# Minibinder variants against the head-to-tail stopper

The target is the head-to-tail stopper, a protein of the junction between a bacteriophage's head and tail. Its binding site combines a largely hydrophobic strand surface with neighbouring loops, including the N-terminal segment.

Target sequence: MRAPTWLMPHRITIQRYRGDGPVGPVYWPPGPPIAALVSETVRTVRDRTGAEVTSTAQIIAAPGLDCPAQSRVTLPSGRVTTALHVAAHTAPGLPVPESTEVFCE

Starting minibinder, 66 residues: SNTWEMRLKTPKSIEEMRKQMRIFRREHRKTGDPIEFEGRKYKRALLRSVRLKDGSVIFRATFSNQ

This is the structural model for those sequences.
Amino acid sequence: MRAPTWLMPHRITIQRYRGDGPVGPVYWPPGPPIAALVSETVRTVRDRTGAEVTSTAQIIAAPGLDCPAQSRVTLPSGRVTTALHVAAHTAPGLPVPESTEVFCE
Amino acid sequence: SNTWEMRLKTPKSIEEMRKQMRIFRREHRKTGDPIEFEGRKYKRALLRSVRLKDGSVIFRATFSNQ
Repeated sequence: MRAPTWLMPHRITIQRYRGDGPVGPVYWPPGPPIAALVSETVRTVRDRTGAEVTSTAQIIAAPGLDCPAQSRVTLPSGRVTTALHVAAHTAPGLPVPESTEVFCE
Repeated sequence: SNTWEMRLKTPKSIEEMRKQMRIFRREHRKTGDPIEFEGRKYKRALLRSVRLKDGSVIFRATFSNQ
């Protein structure tokens, strides 16, 4: 089920992190535009090591979004940022809706 | 289907969705434009939310032409 445009009015593009190469991170090719609700505000979040870091963009998206940490995210503003954490709000076996939240630098 | 749902768990994401729903109510009241959802047009959207025991919120939009 796709979100109504007015509720998820923004579009993001994700280049999924593939690994590190000799000259820096390597990414899969950019995916198609994804509907999202993007907030470009400053929040303190925890990174992949559990340390507190600053997030400058938080993204709400449909469940099952494939956005590993370190992925490259292009925001609606055109700014390119990096995914710090992805919170998958899943409920396997329960009849409740799900979502994905992405915290970007 | 004429119903959209999403569950959000963090306080910030819940507040952002509540804000987006308020914006929509205001704009739709002003314009009266048809609402598009999954390739169909509707006259109205009923917007509701339900807080669960764990503090998460289910947001629901139900579209209709009545």

All structures and effects on binding are computed, not measured. Each candidate is made from the parent sequence, meaning the best design so far. Residues belong to the binder unless marked as the target's.

## Phe37Met

Phe37, in strand 2, rests on target Pro4. Compared with the parent sequence, Phe37Met is predicted to reduce affinity for the target. The candidate has no reliable binding pose, so its contacts are unknown, but a flat ring may suit proline better than a flexible chain does. Phe37 stays.

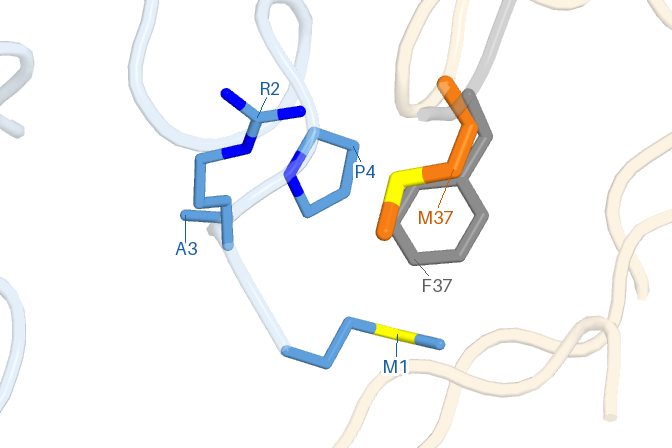
Phe37Met near target Met1 to Pro4, with the old side chain in gray, the new one in orange and target residues in blue. In every panel, a dashed line is a polar contact in that particular model; the text follows the consensus of the predictions, so the two can differ.

## Glu5Arg

Glu5, in strand 1, lies against target Pro97. With arginine in its place, affinity will probably decrease sharply. The complex cannot be modelled with confidence, and a proline contact alone does not explain why reversing the charge costs so much. The mutation is dropped.

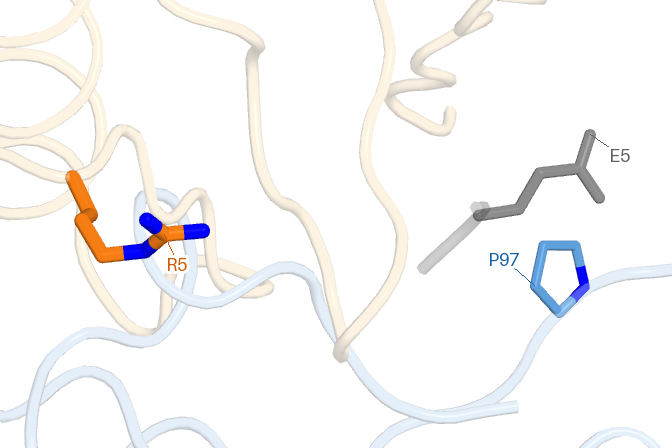
Glu5Arg beside target Pro97, with the variant laid onto the parent's pose.

## Glu16Met

Glu16, in helix 1, touches target Ser39. It would seem that Glu16Met leaves predicted affinity much higher. Methionine spreads across target Leu37, Val38, Ser39, Gln58 and Ile60, a mostly nonpolar patch that probably accepts it more readily than a carboxylate, which is costly to remove from water. Leu8 also gains contact with target Glu101, to which Lys9 and Thr10 form backbone hydrogen bonds. This candidate becomes the parent sequence.

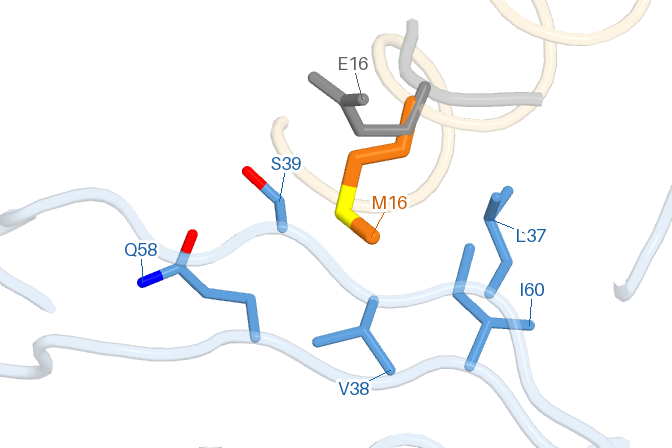
Glu16Met among target Leu37, Val38, Ser39, Gln58 and Ile60.

## Arg7His/Ser13Met

Arg7, in strand 1, touches target Pro97 and makes a backbone hydrogen bond to target Ser99. Ser13, in helix 1, contacts target Ile60 and Glu101, hydrogen bonding to the latter. In silico, the pair should leave affinity about the same.

His7 keeps the backbone bond but loses the proline contact. Met13 gives up the hydrogen bond while extending its packing to target Gln58, Ile59 and Phe103. Gains and losses may cancel, and neither mutation is kept.

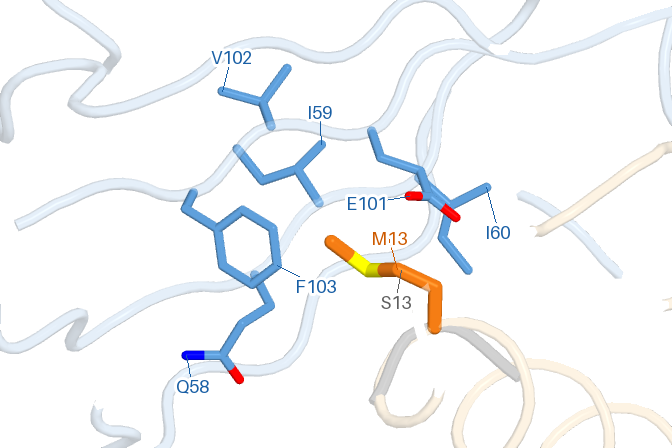
Ser13Met with target Gln58 to Ile60 and Glu101 to Phe103.

## Phe24Asp/Ile58Glu

Phe24, in helix 1, sits against target Trp6, and Ile58, in strand 4, against target Pro97. Relative to the parent sequence, this pair is predicted to reduce affinity.

Asp24 still touches target Trp6, as Ala45 now does, but Glu58 finds no stable partner and Glu5 loses target Pro97. Both mutations put charge where nonpolar side chains were packed, so either could be responsible. Both are discarded.

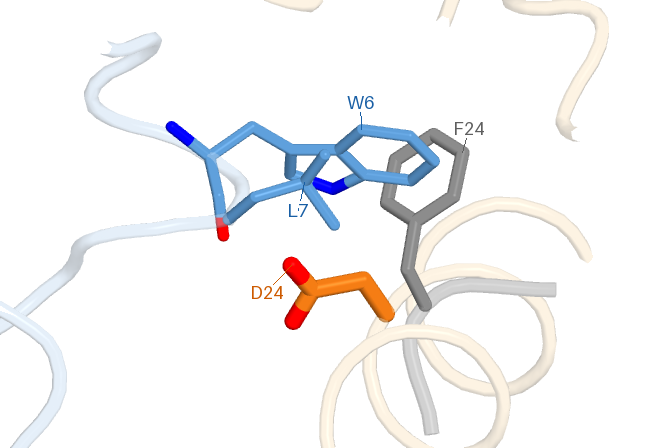
Phe24Asp beside target Trp6 and Leu7.

## Ser1Val/Arg7Phe

Ser1, at the binder's N-terminus, only grazes target Met1, while Arg7 meets target Pro97 and has its backbone bond to target Ser99. With both replaced, affinity will probably fall steeply. No trustworthy pose emerges. Position 7 is the likelier cause given its closer involvement, but the mutations are not tested separately. The parent sequence stands.

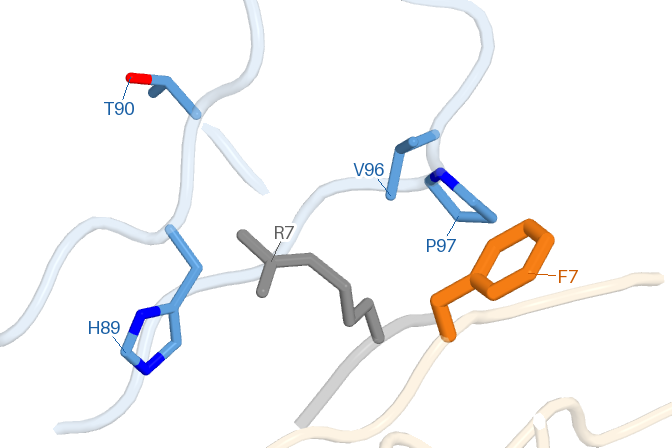
Arg7Phe laid onto the parent's pose, near target His89, Thr90, Val96 and Pro97.

## Met17Glu

Met17, in helix 1, leans on target Leu37. Met17Glu would seem to leave computed affinity about where it was. The binder takes a different pose, in which Glu17 just brushes target Leu7. That shift may accommodate the charge, so the result says little about whether the original pose tolerates it. Met17 is retained.

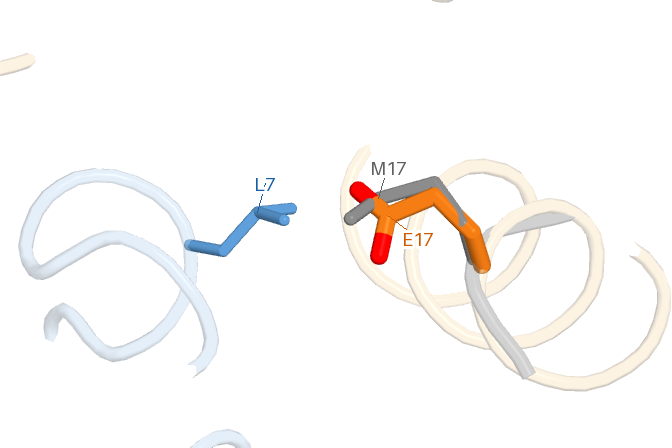
Met17Glu near target Leu7, with the old binder laid onto the new pose.

## Phe24Tyr

This mutation adds a hydroxyl to the Phe24 ring, which contacts target Trp6. In silico, it should not appreciably alter affinity. Tyr24 meets the same tryptophan, suggesting that the ring does the work and the hydroxyl adds little. The parent sequence is unchanged.

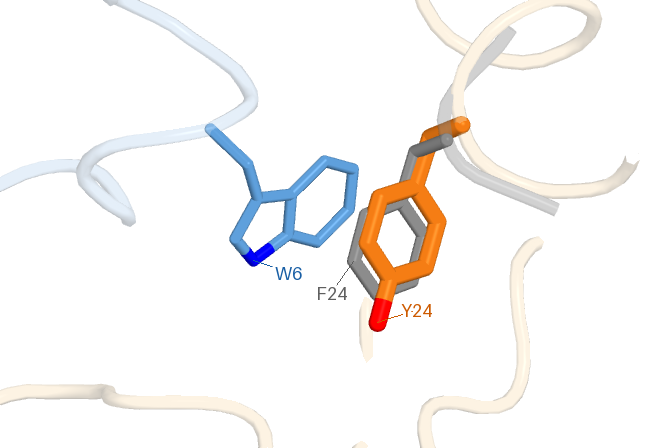
Phe24Tyr beside target Trp6.

## Trp4Met

Trp4, in strand 1, covers target Ala3, Pro4 and Leu7. Against the parent sequence, Trp4Met is predicted to weaken binding. The pose changes, and Met4 touches target Pro4 and Trp6. The broad indole probably seats the target's N-terminal segment in a way that a slimmer side chain cannot. Trp4 stays.

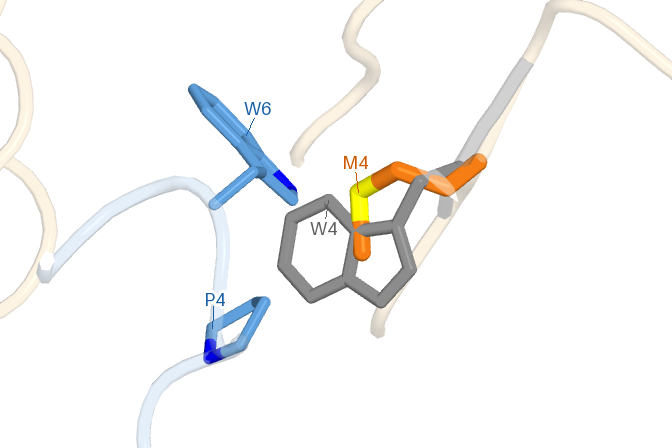
Trp4Met with target Pro4 and Trp6, the old binder superimposed on the new pose.

## Gln20Arg/Phe37Gly

Gln20, in helix 1, hydrogen bonds to the backbone of target Trp6 and touches target Leu7 and Leu37. Phe37 rests on target Pro4. When both are mutated, affinity will probably decrease.

In an altered pose, Arg20 contacts target Ile60 and hydrogen bonds to target Ser99 and the backbone of target Pro97. Gly37 makes no lasting contact. Losing the ring may hurt, as Phe37Met suggests, but so may losing the glutamine's contacts. Neither mutation is carried forward.

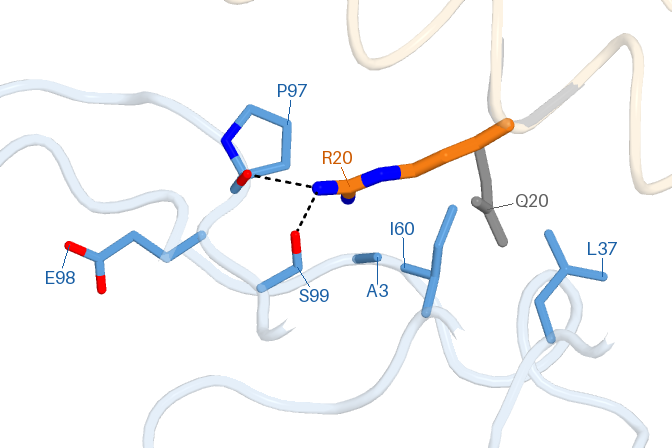
Gln20Arg with target Ala3, Leu37, Ile60 and Pro97 to Ser99, the old binder laid onto the new pose.

## Lys12Val/Phe37Tyr

Lys12, in helix 1, lies against target Arg43 and Gln58, and Phe37 against target Pro4. It would seem that this pair leaves predicted affinity higher.

Val12 keeps both neighbours and adds target Phe103, while Tyr37 stays on the proline. Arg7 exchanges its packing against target Pro97 for a salt bridge with target Glu98. Removing a positive charge beside the target's arginine plausibly helps, although neither mutation can be credited alone. Both enter the parent sequence.

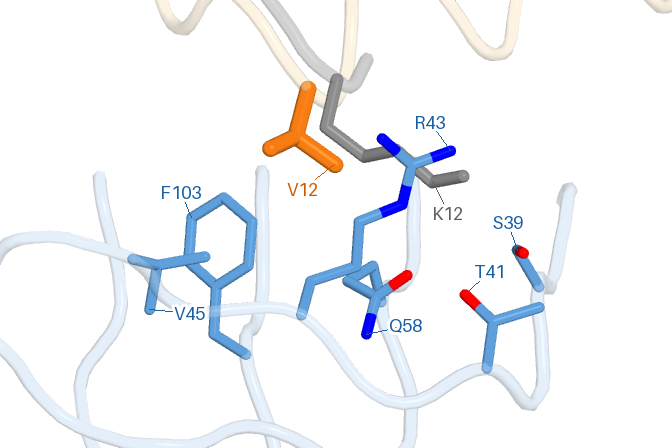
Lys12Val with target Ser39, Thr41, Arg43, Val45, Gln58 and Phe103.

## Phe63Leu

Phe63, in strand 4, contacts target Pro4 and Trp6. In silico, Phe63Leu should raise affinity. Leu63 touches only the tryptophan, but Glu36 gains a backbone hydrogen bond to that residue and Met17 picks up target Leu37. The smaller side chain may let the surrounding surfaces settle closer. The mutation is carried forward.

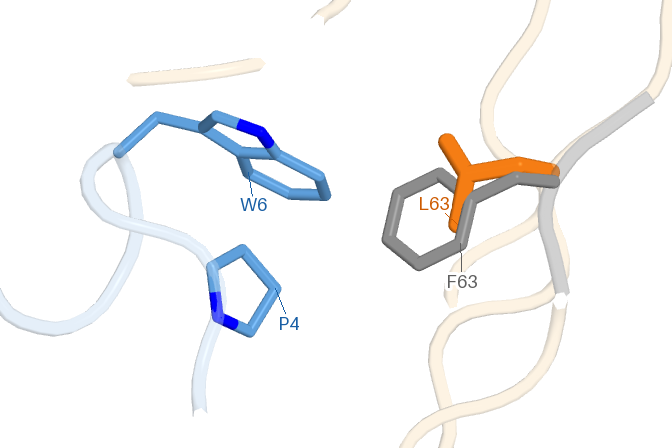
Phe63Leu beside target Pro4 and Trp6.

## Glu36Ala

Glu36, in strand 2, engages target Trp6 through a backbone hydrogen bond. Compared with the parent sequence, Glu36Ala is predicted to roughly preserve affinity. Ala36 makes the same bond, consistent with a contact that needs only the main chain. The mutation is not adopted.

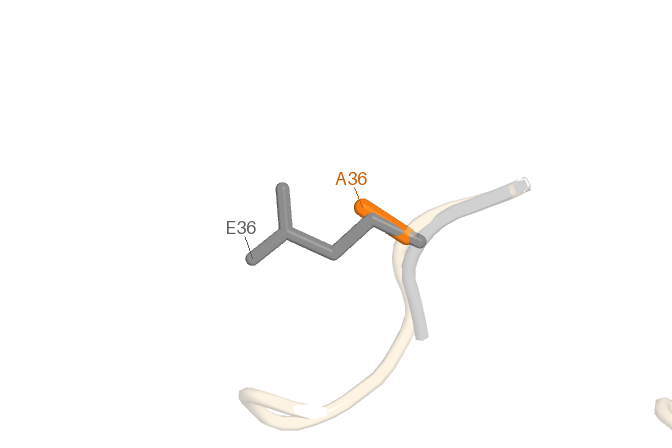
Glu36Ala, with no target residue close enough to be drawn.

## Phe24Asp/Leu47Ala

Phe24 and the strand 3 residue Leu47 both press against target Trp6. With this double mutation, affinity will probably drop.

Asp24 only skims target Trp6 and Leu7, and Ala47 has no consistent contact. Ala45 and Ala61 now meet the tryptophan, but Gln20 loses its hydrogen bond to it, Trp4 loses target Ala3, and Met17 loses target Leu7. Thinning the pocket around the indole apparently loosens the neighbouring interface too. The candidate is set aside.

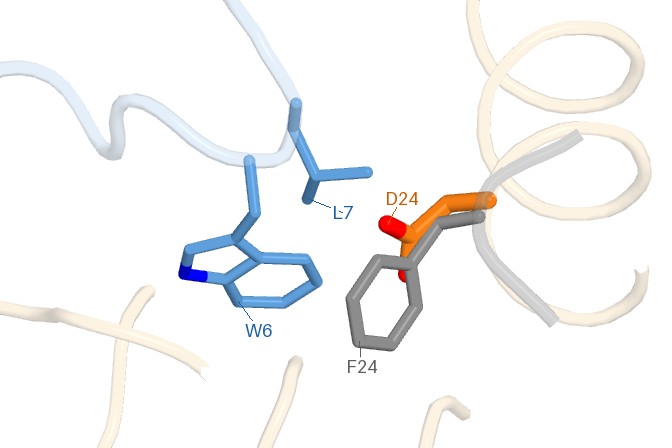
Phe24Asp, from the pair with Leu47Ala, near target Trp6 and Leu7.

## Met17Asp/Phe24Ile

Met17 contacts target Leu7 and Leu37, and Phe24 contacts target Trp6. Together, these mutations would seem to leave modelled affinity far lower. There is no dependable pose to inspect. A short carboxylate among leucines and the loss of an aromatic ring could each contribute, though the neutral Met17Glu result in an earlier parent cautions against blaming charge alone. Neither mutation is kept.

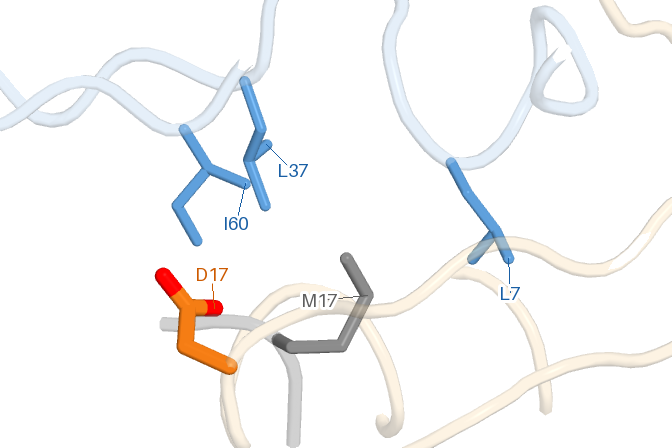
Met17Asp laid onto the parent's pose, near target Leu7, Leu37 and Ile60.

## Phe24His

Here Phe24, the helix's contact with target Trp6, becomes a smaller, more polar ring. In silico, affinity should hardly change. His24 still meets the tryptophan, which gains Ala45 as a neighbour and loses Leu63, while Arg7 adds packing against target Glu98. As with tyrosine, a flat ring appears sufficient. The parent sequence keeps Phe24.

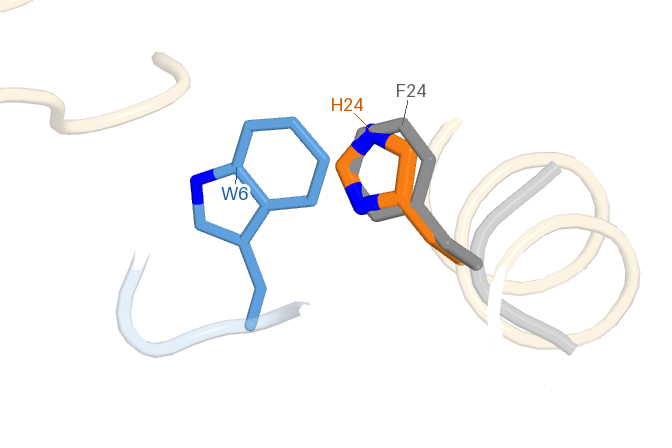
Phe24His beside target Trp6.

## Lys12Val/Glu16Met/Phe37Tyr/Phe63Leu

The best design overall carries these four mutations. It is predicted to bind far better than the starting design, and its interface is modelled with confidence.

Final sequence: SNTWEMRLKTPVSIEMMRKQMRIFRREHRKTGDPIEYEGRKYKRALLRSVRLKDGSVIFRATLSNQ

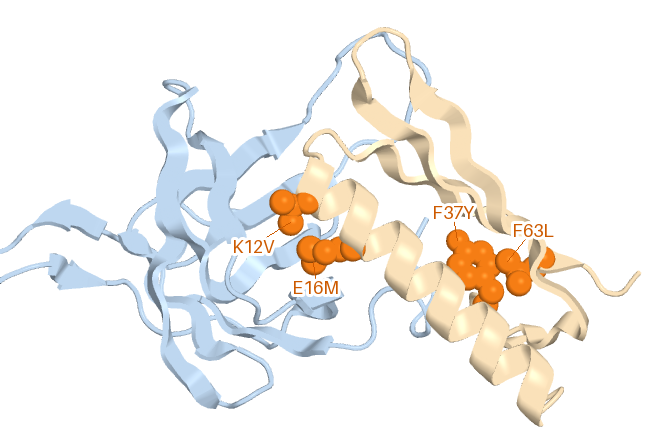
The whole final complex, with the target in pale blue, the binder in pale orange and side chains that differ from the start as orange spheres.

## What the target wants from a binder

On the target's strands, the predictions favor nonpolar side chains from helix 1. The clearest case is methionine at 16, covering the patch around target Leu37 and Ile60. Valine at 12, near target Phe103, is favored in combination with tyrosine at 37.

Around the target's N-terminal segment, they favor tryptophan at 4 and an aromatic ring at 37, both against target Pro4. Target Trp6 is surrounded by Ile35, Leu47, a ring at 24 (phenylalanine, tyrosine or histidine) and preferably leucine at 63, with hydrogen bonds from Gln20 and the backbone at 36. Arg7, Lys9 and Thr10 add backbone hydrogen bonds along target Pro97 to Glu101.

The predictions argue against removing the rings at 4 or 37 and against arginine at 5. On the evidence of paired mutations only, they also discourage phenylalanine at 7, aspartate at 17, arginine at 20, aspartate or isoleucine at 24, alanine at 47 and glutamate at 58.